Biochemist: The target is a succinylglutamate desuccinylase / aspartoacylase family protein from Alphaproteobacteria.

Target sequence: MNVAPPIELAPPDLRPWRTGNTGIPHVWTFTGALEGPDVVILSLLHGNEISGALALTRMLEGGLRPNAGSLSLIFANVAAFERFDPARPRNSRFVDEDMNRLWDDRLYQRPALTCERRRARELLPILERADFVLDLHSMYSGTVPLMLSGWGAAGRELAARVGAPSVVVADRGHEDGRRLIDWANSAEGEGRPAAVLLEAGQHWARSTARTAFDISIRFLQVVGSIDDESAGAFSGSVPPGQNQRLVEVTDVVTVTSTDFAFVRPFGDLEVIDESGTVIAHEAGRMIRTPYDACVLVMPTNLPRPGLTAVRLGRFVSLPVF

Starting minibinder: MKNLSVQDQKDILEIAIHGVIRDSEHQINDLELQGLTKSAEYKRVMRTYQDSIQYLKEAIKAL

Co-folded model of the target and the binder:
């Protein structure tokens, strides 16, 4: 069985940021002197993914301001975040429901029945006006930073413009409800805003908070919110651009039985060379790769029935911009 | 509200699904912290969780 990951981060104190400056709690919007994009960075769609909240807190404490357009910094599911307990760090993901599964018609048609729907509706006026959205997340099992673009061109192009982290994952999301980035990038929204989701590393690793901060500064620079001088002042270690690769997800392996087991611990983005290679067994059956050079995206080290064990994909060329 | 609309009934069952998910995840998380993922207790909790969700989803369909 796997060893529980160490908790290297403490949750930030969000009380200084409660009031906000927009009339919406925990939302801080700043306007630059120059005409430019409306940009959103949010954290805590999941209350236990505290690395993004640390990144936003660092931006606020450092006095980060856009040179152009507007910048909104959002702490989303603060009600869930307030339940974070390092002894039980997985129990504060949400209060009533997953806040990254509800970005669909349910938001518009009815009075909100859950804590998460009420909060999502509070945030809609900011999100609907955004030109660019960065959604800060982290992972329980994975450690390699990934940018999730969604399937469509808008997210892929934005991820390519940012140029970091080095791997972009294009997938169609989850069957049980639409993600924020998929709602933002949807055809119903007609291509604006463009949104990406950062998986900055393992939930509670110190490096994950640094990655979330550094990628956020690069994001702001790339979309034209802050200039090069401001970016340099806030991030002295912004990684240089490097060859970025795109993985298109083709298959999702879902755990169906408690006896599910990978044949070995697979690494993040490990490539399995030969089609038909056994990667797991479950209920007397072998689970095999469907093609050559199969990439294992976010393989779990804690398989659980009903949840994803791993996504299977292929490296492809990034879109030309 | 003594006479709930069909939509209100569906909404209540949906909230119940979310409650089952949250509470089962807490039980499952506790067993995982204890290293009991191979135990009969873990298997039973997972089965009951899956059956409860399926039952509630079928109840929604029946409305």
């Amino acid at each position: 069985m796997n060893v529980a990951p160490p908790i290297e981060l403490a949750p930030p104190d969000l009380r200084p940021w409660r009031t906000g400056n927009t009339g919406i709690p925990h939302v801080w919007t700043f306007t630059g002197a120059l005409e430019g994009p409306d940009v959103v960075i949010l954290s805590l769609l999941h209350g236990n993914e505290i690395s993004g909240a640390l990144a936003l807190t660092r931006m606020l404490e450092g006095g980060l301001r856009p040179n152009a357009g507007s910048l909104s910094l959002i702490f989303a599911n603060v009600a869930a975040f307030e339940r974070f307990d390092p002894a039980r760090p997985r129990n504060s993901r949400f209060v009533d429901e997953d806040m990254n599964r509800l970005w669909d018609d349910r938001l518009y048609q009815r009075p909100a029945l859950t804590c998460e729907r009420r909060r999502a509706r509070e945030l809609l006026p900011i999100l609907e006006r955004a030109d660019f959205v960065l959604d800060l997340h982290s992972m329980y099992s994975g450690t390699v930073p990934l940018m999730l673009s969604g399937w469509g061109a808008a997210g892929r192009e934005l991820a390519a413009r940012v140029g970091a982290p080095s791997v972009v994952v294009a997938d169609r999301g989850h069957e049980d409800g639409r993600r924020l980035i998929d709602w933002a990038n949807s055809a119903e929204g007609e291509g604006r805003p463009a949104a990406v989701l950062l998986e900055a590393g393992q939930h509670w690793a110190r490096s994950t908070a640094r990655t979330a901060f550094d990628i956020s500064i690069r994001f702001l620079q790339v979309v034209g919110s802050i200039d090069d001088e401001s970016a340099g002042a806030f991030s002295g270690s912004v990684p240089p651009g490097q060859n970025q690769r795109l993985v298109e997800v083709t298959d999702v392996v879902t755990v169906t039985s408690t006896d599910f087991a990978f044949v070995r611990p697979f690494g993040d983005l490990e490539v399995i060379d030969e089609s038909g290679t056994v990667i797991a067994h479950e209920a007397g059956r072998m689970i095999r790769t469907p093609y050559d050079a199969c990439v294992l995206v976010m393989p779990t080290n804690l398989p659980r029935p009903g949840l994803t064990a791993v996504r299977l994909g292929r490296f492809v060329s990034l879109p030309v911009f | 509200m003594k006479n709930l609309s069909v939509q209100d009934q569906k909404d209540i069952l949906e909230i119940a699904i979310h409650g089952v998910i949250r509470d089962s995840e807490h039980q499952i998380n506790d067993l995982e912290l204890q290293g009991l993922t191979k135990s009969a207790e873990y298997k039973r909790v997972m089965r009951t969780y899956q059956d409860s969700i399926q039952y509630l989803k079928e109840a929604i369909k029946a409305l």

Structural biologist: Every structure and binding effect we discuss is computed, not measured.

Biochemist: Suppose the binder carries p.His26Glu and p.Glu32Leu. Does it become a poorer binder?

Structural biologist: Yes, a far poorer one by prediction. In the start, binder His26 rests against target Asn91 and hydrogen-bonds to its backbone, while binder Glu32 forms salt bridges with target Arg90 and Arg304 and touches Leu302. The mutant cannot be placed reliably, and the blame cannot be divided between the mutations. The start remains the running best.

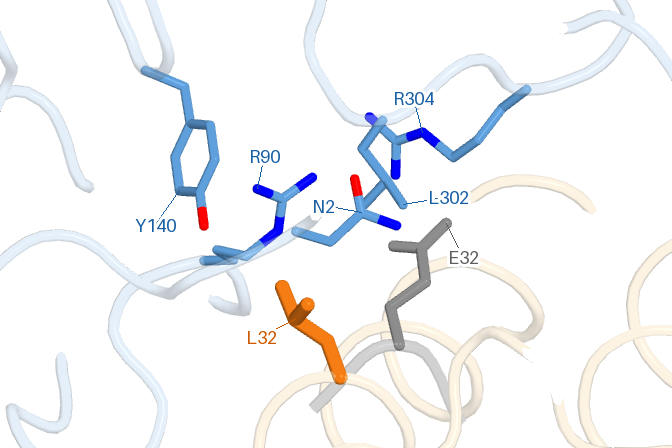
The p.Glu32Leu site with target Arg90, Leu302 and Arg304, showing the old side chain in gray, the new in orange and target residues in blue. In every panel, a dashed line is a polar contact in that particular model; the text counts only contacts that most of the models share.

Biochemist: What happens to binding in the p.Arg22Phe design?

Structural biologist: It likely goes down. Binder Arg22 lies against target Phe94 and Val95, hydrogen-bonds to the Val95 backbone and pairs with Asp96. Phenylalanine keeps only the Phe94 contact, suggesting that a nonpolar ring cannot replace arginine's polar interactions. Arg22 stays.

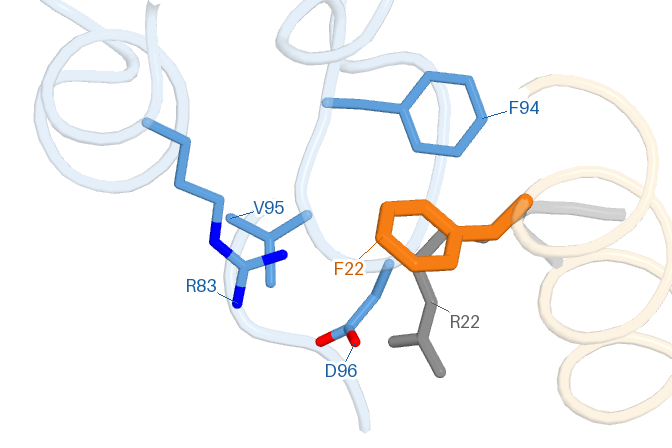
The p.Arg22Phe site with target Phe94, Val95 and Asp96.

Biochemist: If you try p.Asp11Thr with p.Glu14Arg, what do you anticipate?

Structural biologist: A steep predicted decline, so neither is kept. Binder Asp11 pairs with target Arg110 and touches Leu113, and binder Glu14 pairs with target Arg106 and Arg117. The new threonine only grazes those last two, and the new arginine finds no lasting partner. Making the binder more positive beside this basic patch may be the cost.

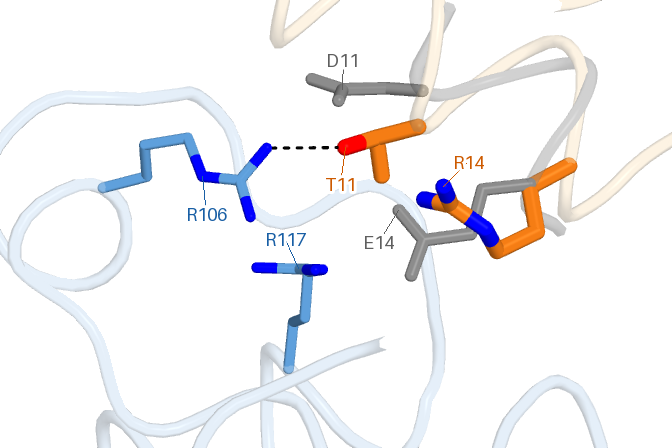
The p.Asp11Thr and p.Glu14Arg sites with target Arg106 and Arg117, the old binder overlaid on the new pose.

Biochemist: Keep or toss p.Ile28Leu, binding-wise?

Structural biologist: Keep; predicted binding improves, making this the running best. Both side chains lean on target Arg304, and binder Leu33 now also meets target Arg88. Leucine generally suits a helix better than isoleucine, which may help, though the contacts at position 28 offer no explanation.

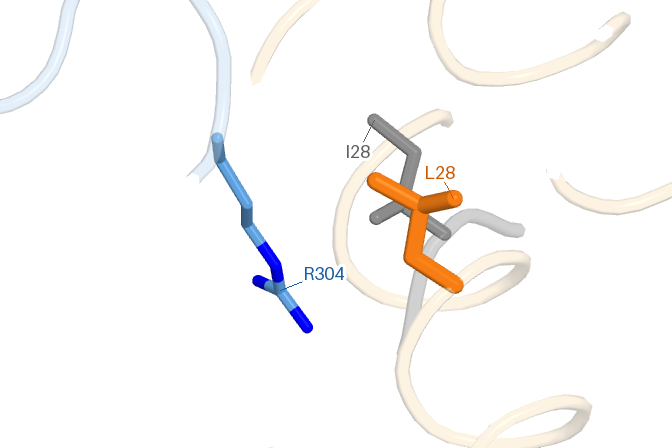
The p.Ile28Leu site with target Arg304.

Biochemist: Predict the effect of p.Glu25Asp on complex formation.

Structural biologist: It is predicted to be disfavoured, so the running best stands. Here binder Glu25 only brushes target Phe94, Arg304 and Leu307, whereas aspartate forms a salt bridge with Arg304. That looks like a gain, so the contacts don't account for the decline.

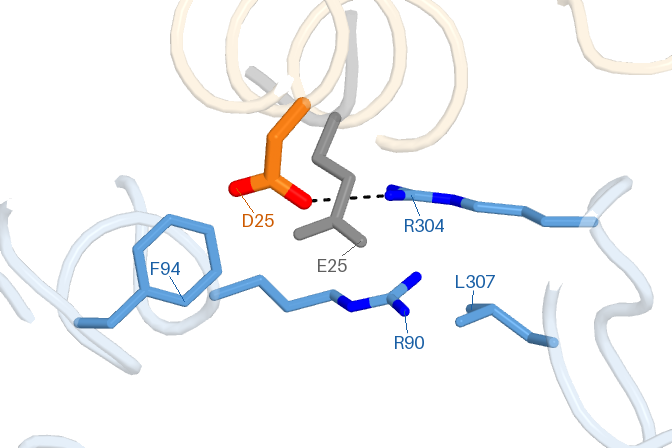
The p.Glu25Asp site with target Phe94, Arg304 and Leu307.

Biochemist: Suppose p.Asp11Ala is present. Is the binder poorer for it?

Structural biologist: Yes, it is modelled as poorer. Binder Asp11 gives up its salt bridge with target Arg110, and alanine hardly reaches target Leu113. The missing charge pair is the likely cause, and the aspartate stays.

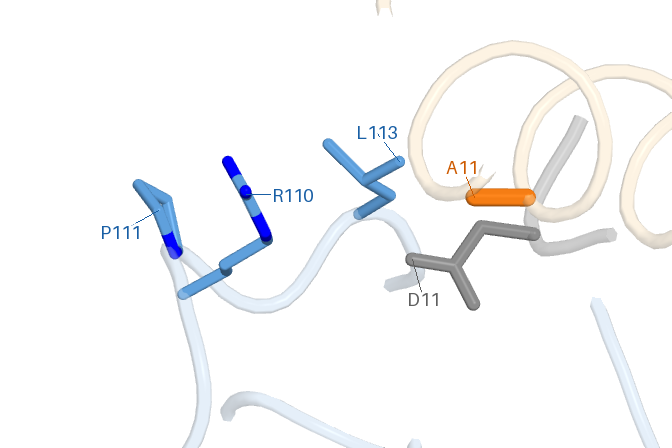
The p.Asp11Ala site with target Arg110 and Leu113.

Biochemist: What happens to binding with p.Thr37Gln and p.Gln50Thr?

Structural biologist: It is expected to fall sharply, so both are dropped. Binder position 37, in a loop, skims target Asn2 either way. On the binder's second helix, Gln50 hydrogen-bonds to the backbone of target Thr256 and rests on Pro305, which the shorter threonine scarcely reaches. Contacts elsewhere come and go, with binder Arg22 losing target Asp96. Lost reach at position 50 is a plausible cause, but it isn't isolated.

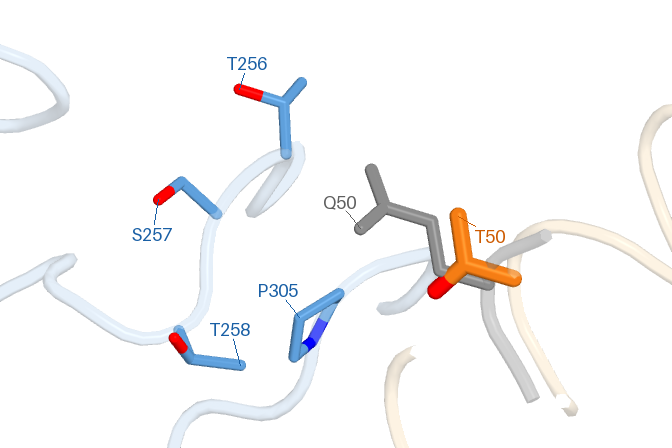
The p.Gln50Thr site with target Thr256 and Pro305.

Biochemist: What would you anticipate from p.Glu32Trp?

Structural biologist: A large decline in computed binding, so Glu32 stays. The mutation removes the acid that pairs with target Arg90 and Arg304 beside Leu302. A bulky, uncharged ring may fit poorly there, but no trustworthy arrangement of the complex emerges to show it.

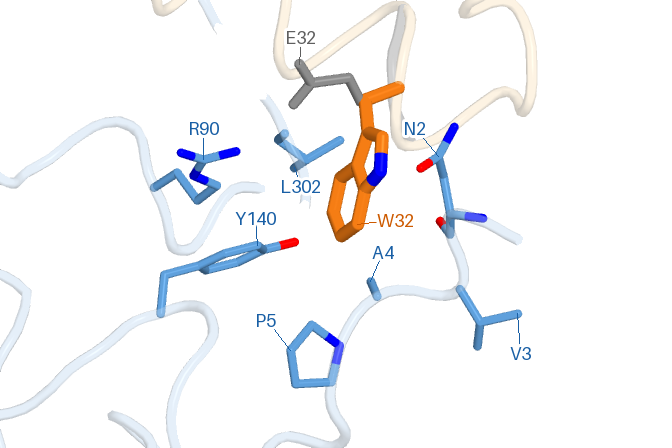
The p.Glu32Trp variant overlaid on the earlier pose, with target Arg90, Tyr140 and Leu302.

Biochemist: Keep or toss p.Asp11Asn together with p.His26Arg?

Structural biologist: Toss; predicted binding worsens greatly. Binder Asp11 loses target Arg110, binder His26 loses target Asn91, and the binder sits differently, with neither replacement holding a stable contact. Removing an acid and adding a base may both sit badly with this arginine-rich surface.

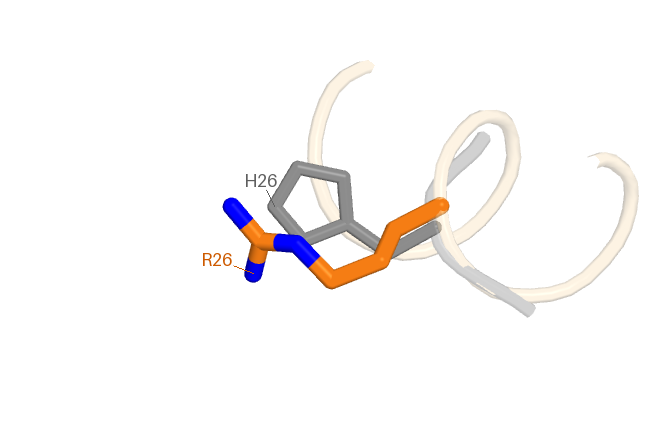
The p.His26Arg site, the old binder overlaid on the new pose, with no target residue near enough to draw.

Biochemist: Predict how p.Asn29Asp affects complex formation.

Structural biologist: It is predicted to be strongly disfavoured. Binder Asn29 lies against target Arg90 and hydrogen-bonds to Asn91 and Arg304. Aspartate forms salt bridges with both arginines but loses the Asn91 bond. Perhaps that bond, or the cost of stripping water from a charge, outweighs the new pairing. Asn29 stays.

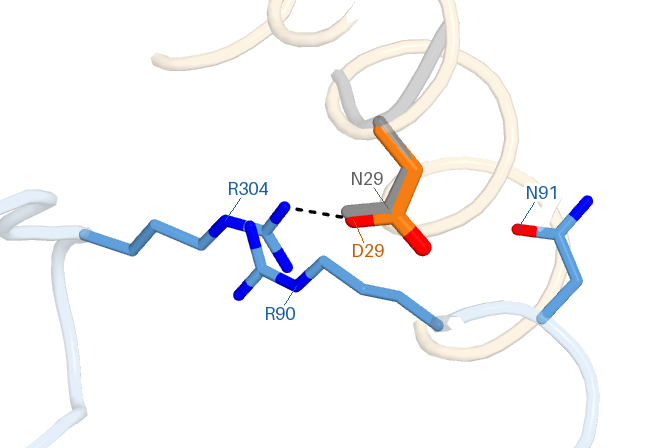
The p.Asn29Asp site with target Arg90, Asn91 and Arg304.

Biochemist: Suppose we have p.Asp8Gly and p.Leu33Ile. Is that a poorer binder?

Structural biologist: Yes, by prediction, so neither carries forward. Glycine loses the salt bridge from binder Asp8 to target Arg110. Binder Leu33 rests on target Arg88, while isoleucine only grazes it and Ala87. Either loss could matter despite some new contacts elsewhere, and glycine may also loosen the first helix.

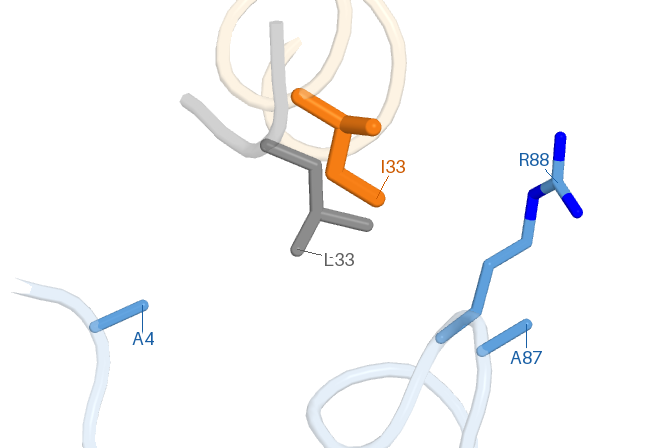
The p.Leu33Ile site with target Ala87 and Arg88.

Biochemist: What happens to binding with p.His26Glu alone?

Structural biologist: It is expected to drop, so His26 stays. Glutamate still touches target Asn91 but loses the backbone hydrogen bond, possibly because it cannot donate one as histidine can. Binder Glu14 also ends up near the like charge of target Glu97.

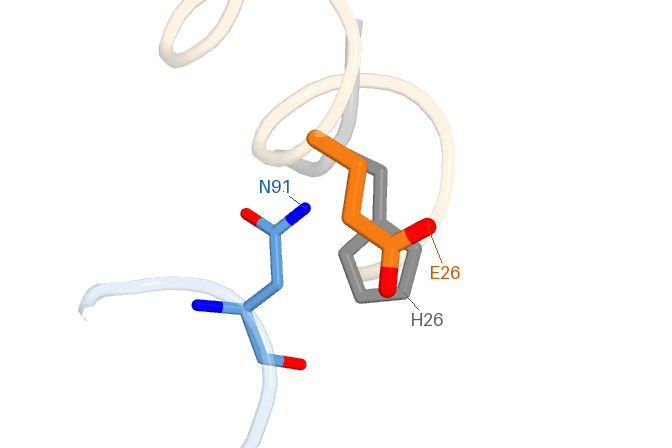
The p.His26Glu site with target Asn91.

Biochemist: If you try p.Glu32Phe, what outcome do you expect?

Structural biologist: A decline in modelled binding, leaving the running best unchanged. Phenylalanine settles against target Asn2, Tyr140 and Leu302 but forfeits the salt bridges to Arg90 and Arg304. The extra packing apparently doesn't compensate for putting a nonpolar ring at this charged site.

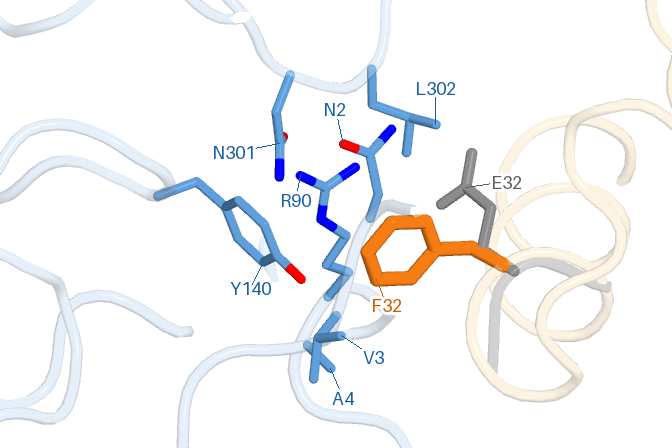
The p.Glu32Phe site with target Asn2, Arg90, Tyr140 and Leu302.

Biochemist: And p.Glu14Asn: keep or toss?

Structural biologist: Keep; computed binding improves, and this becomes the running best. Binder position 14 trades a salt bridge with target Arg106 for contact with Asp176, where a neutral amide is presumably more welcome than an acid. The binder shifts, and its Gln7 and Asp11 take up target Arg106. There are apparent costs too: binder Asp11 nears target Asp104, and binder Arg22, Asn29 and Glu32 let go of target Asp96, Arg304 and Leu302, respectively. The benefit may come from the whole rearrangement.

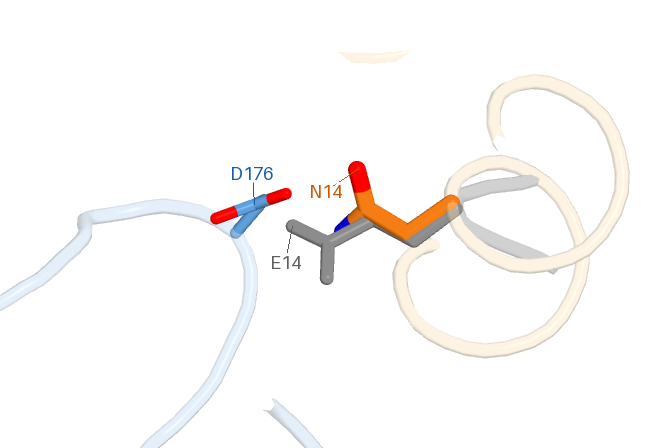
The p.Glu14Asn site with target Asp176, the old binder overlaid on the new pose.

Biochemist: Predict what p.Asn29Ser with p.Glu32Arg does to complex formation.

Structural biologist: It is predicted to be about unaffected, so the running best stands. Serine keeps the hydrogen bond to target Asn91 and leaves Arg90 for contact with Arg88. Binder Arg32 gives up the salt bridges to target Arg90 and Arg304 and puts a like charge near the latter. The contacts don't explain why that is tolerated, but the acid seems dispensable in this combination.

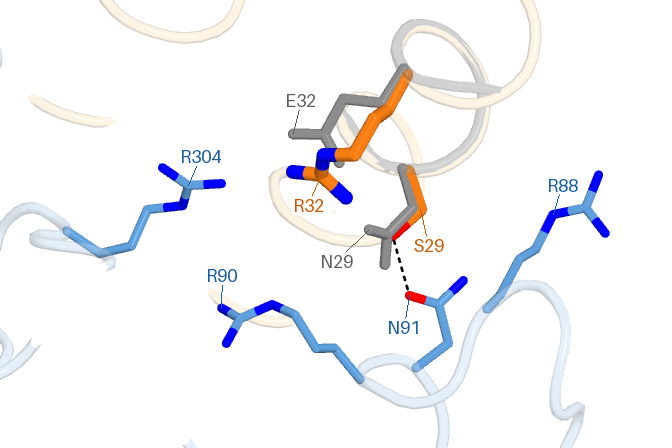
The p.Asn29Ser and p.Glu32Arg sites with target Arg88, Arg90, Asn91 and Arg304.

Biochemist: Suppose p.Glu25Asp and p.Tyr49Arg come together. Does the binder get poorer?

Structural biologist: No, it is predicted to be better, and becomes the running best. Binder Glu25 by now pairs with target Arg90 and Arg304; aspartate keeps only Arg304. Binder Arg49 lies against target Arg304 and Pro305 as tyrosine does, and adds a hydrogen bond to the Pro305 backbone despite the nearby positive charge. Binder Asp11, Asn29 and Met46 also gain target Arg117, Arg304 and Pro305, respectively. Since p.Glu25Asp alone fares worse earlier, crediting the arginine is tempting, but the background has changed, so the credit stays with the pair.

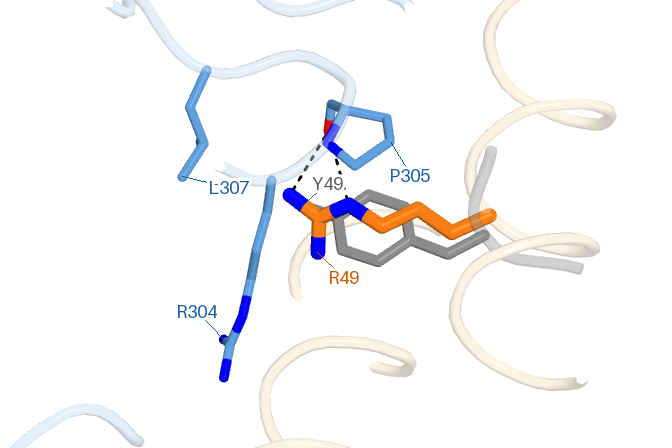
The p.Tyr49Arg site with target Arg304, Pro305 and Leu307.

Biochemist: What happens to binding with p.Leu28Ile?

Structural biologist: It likely stays put, and Leu28 is retained. Either residue leans on target Arg304, though binder Met46 loses target Pro305 with isoleucine. Leucine's earlier advantage seems to depend on the surrounding sequence.

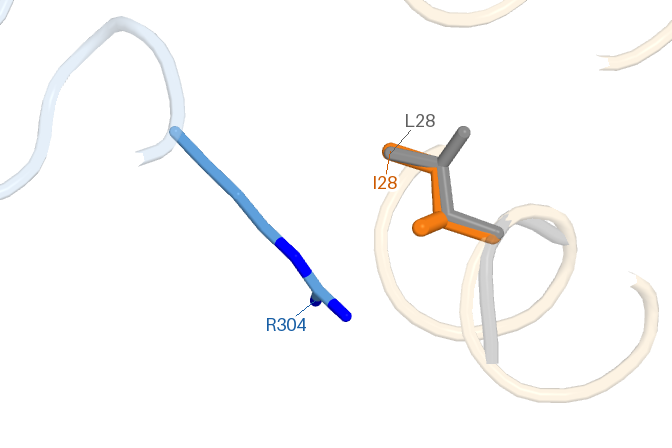
The p.Leu28Ile site with target Arg304.

Biochemist: Which design is best overall?

Structural biologist: The one carrying p.Glu14Asn, p.Glu25Asp, p.Ile28Leu and p.Tyr49Arg. It is predicted to bind far better than the start, with a confidently modelled interface.

Its sequence: MKNLSVQDQKDILNIAIHGVIRDSDHQLNDLELQGLTKSAEYKRVMRTRQDSIQYLKEAIKAL

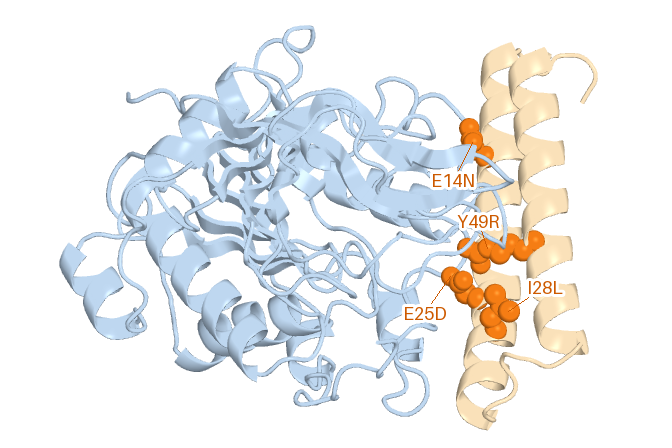
The whole final complex, with the target pale blue, the binder pale orange and side chains that differ from the start as orange spheres.

Biochemist: So what does this target want from a binder?

Structural biologist: On the binder's first helix, the predictions favour acids at positions 8 and 11, facing the patch of target Arg106, Arg110 and Arg117, with neutral asparagine at binder position 14. They favour hydrogen-bond donors in the middle: binder Arg22 for the backbone of target Val95, and binder His26 and Asn29 for target Asn91. Binder Ile15, His18 and Asp30 also carry the interface, though no design varies them.

Around target Arg304, the favoured design has acids at binder positions 25 and 32 and an aliphatic residue at 28. Its second helix covers target Thr258 and Pro305 using binder Met46, Arg49 and Gln50, whose long side chains supply packing and, for the polar pair, backbone hydrogen bonds.

The predictions argue against nonpolar residues at binder positions 22 and 32, acids at 26 and 29, and removing the acid at 11. Even on this arginine-rich surface, a new salt bridge is no guarantee of better predicted binding.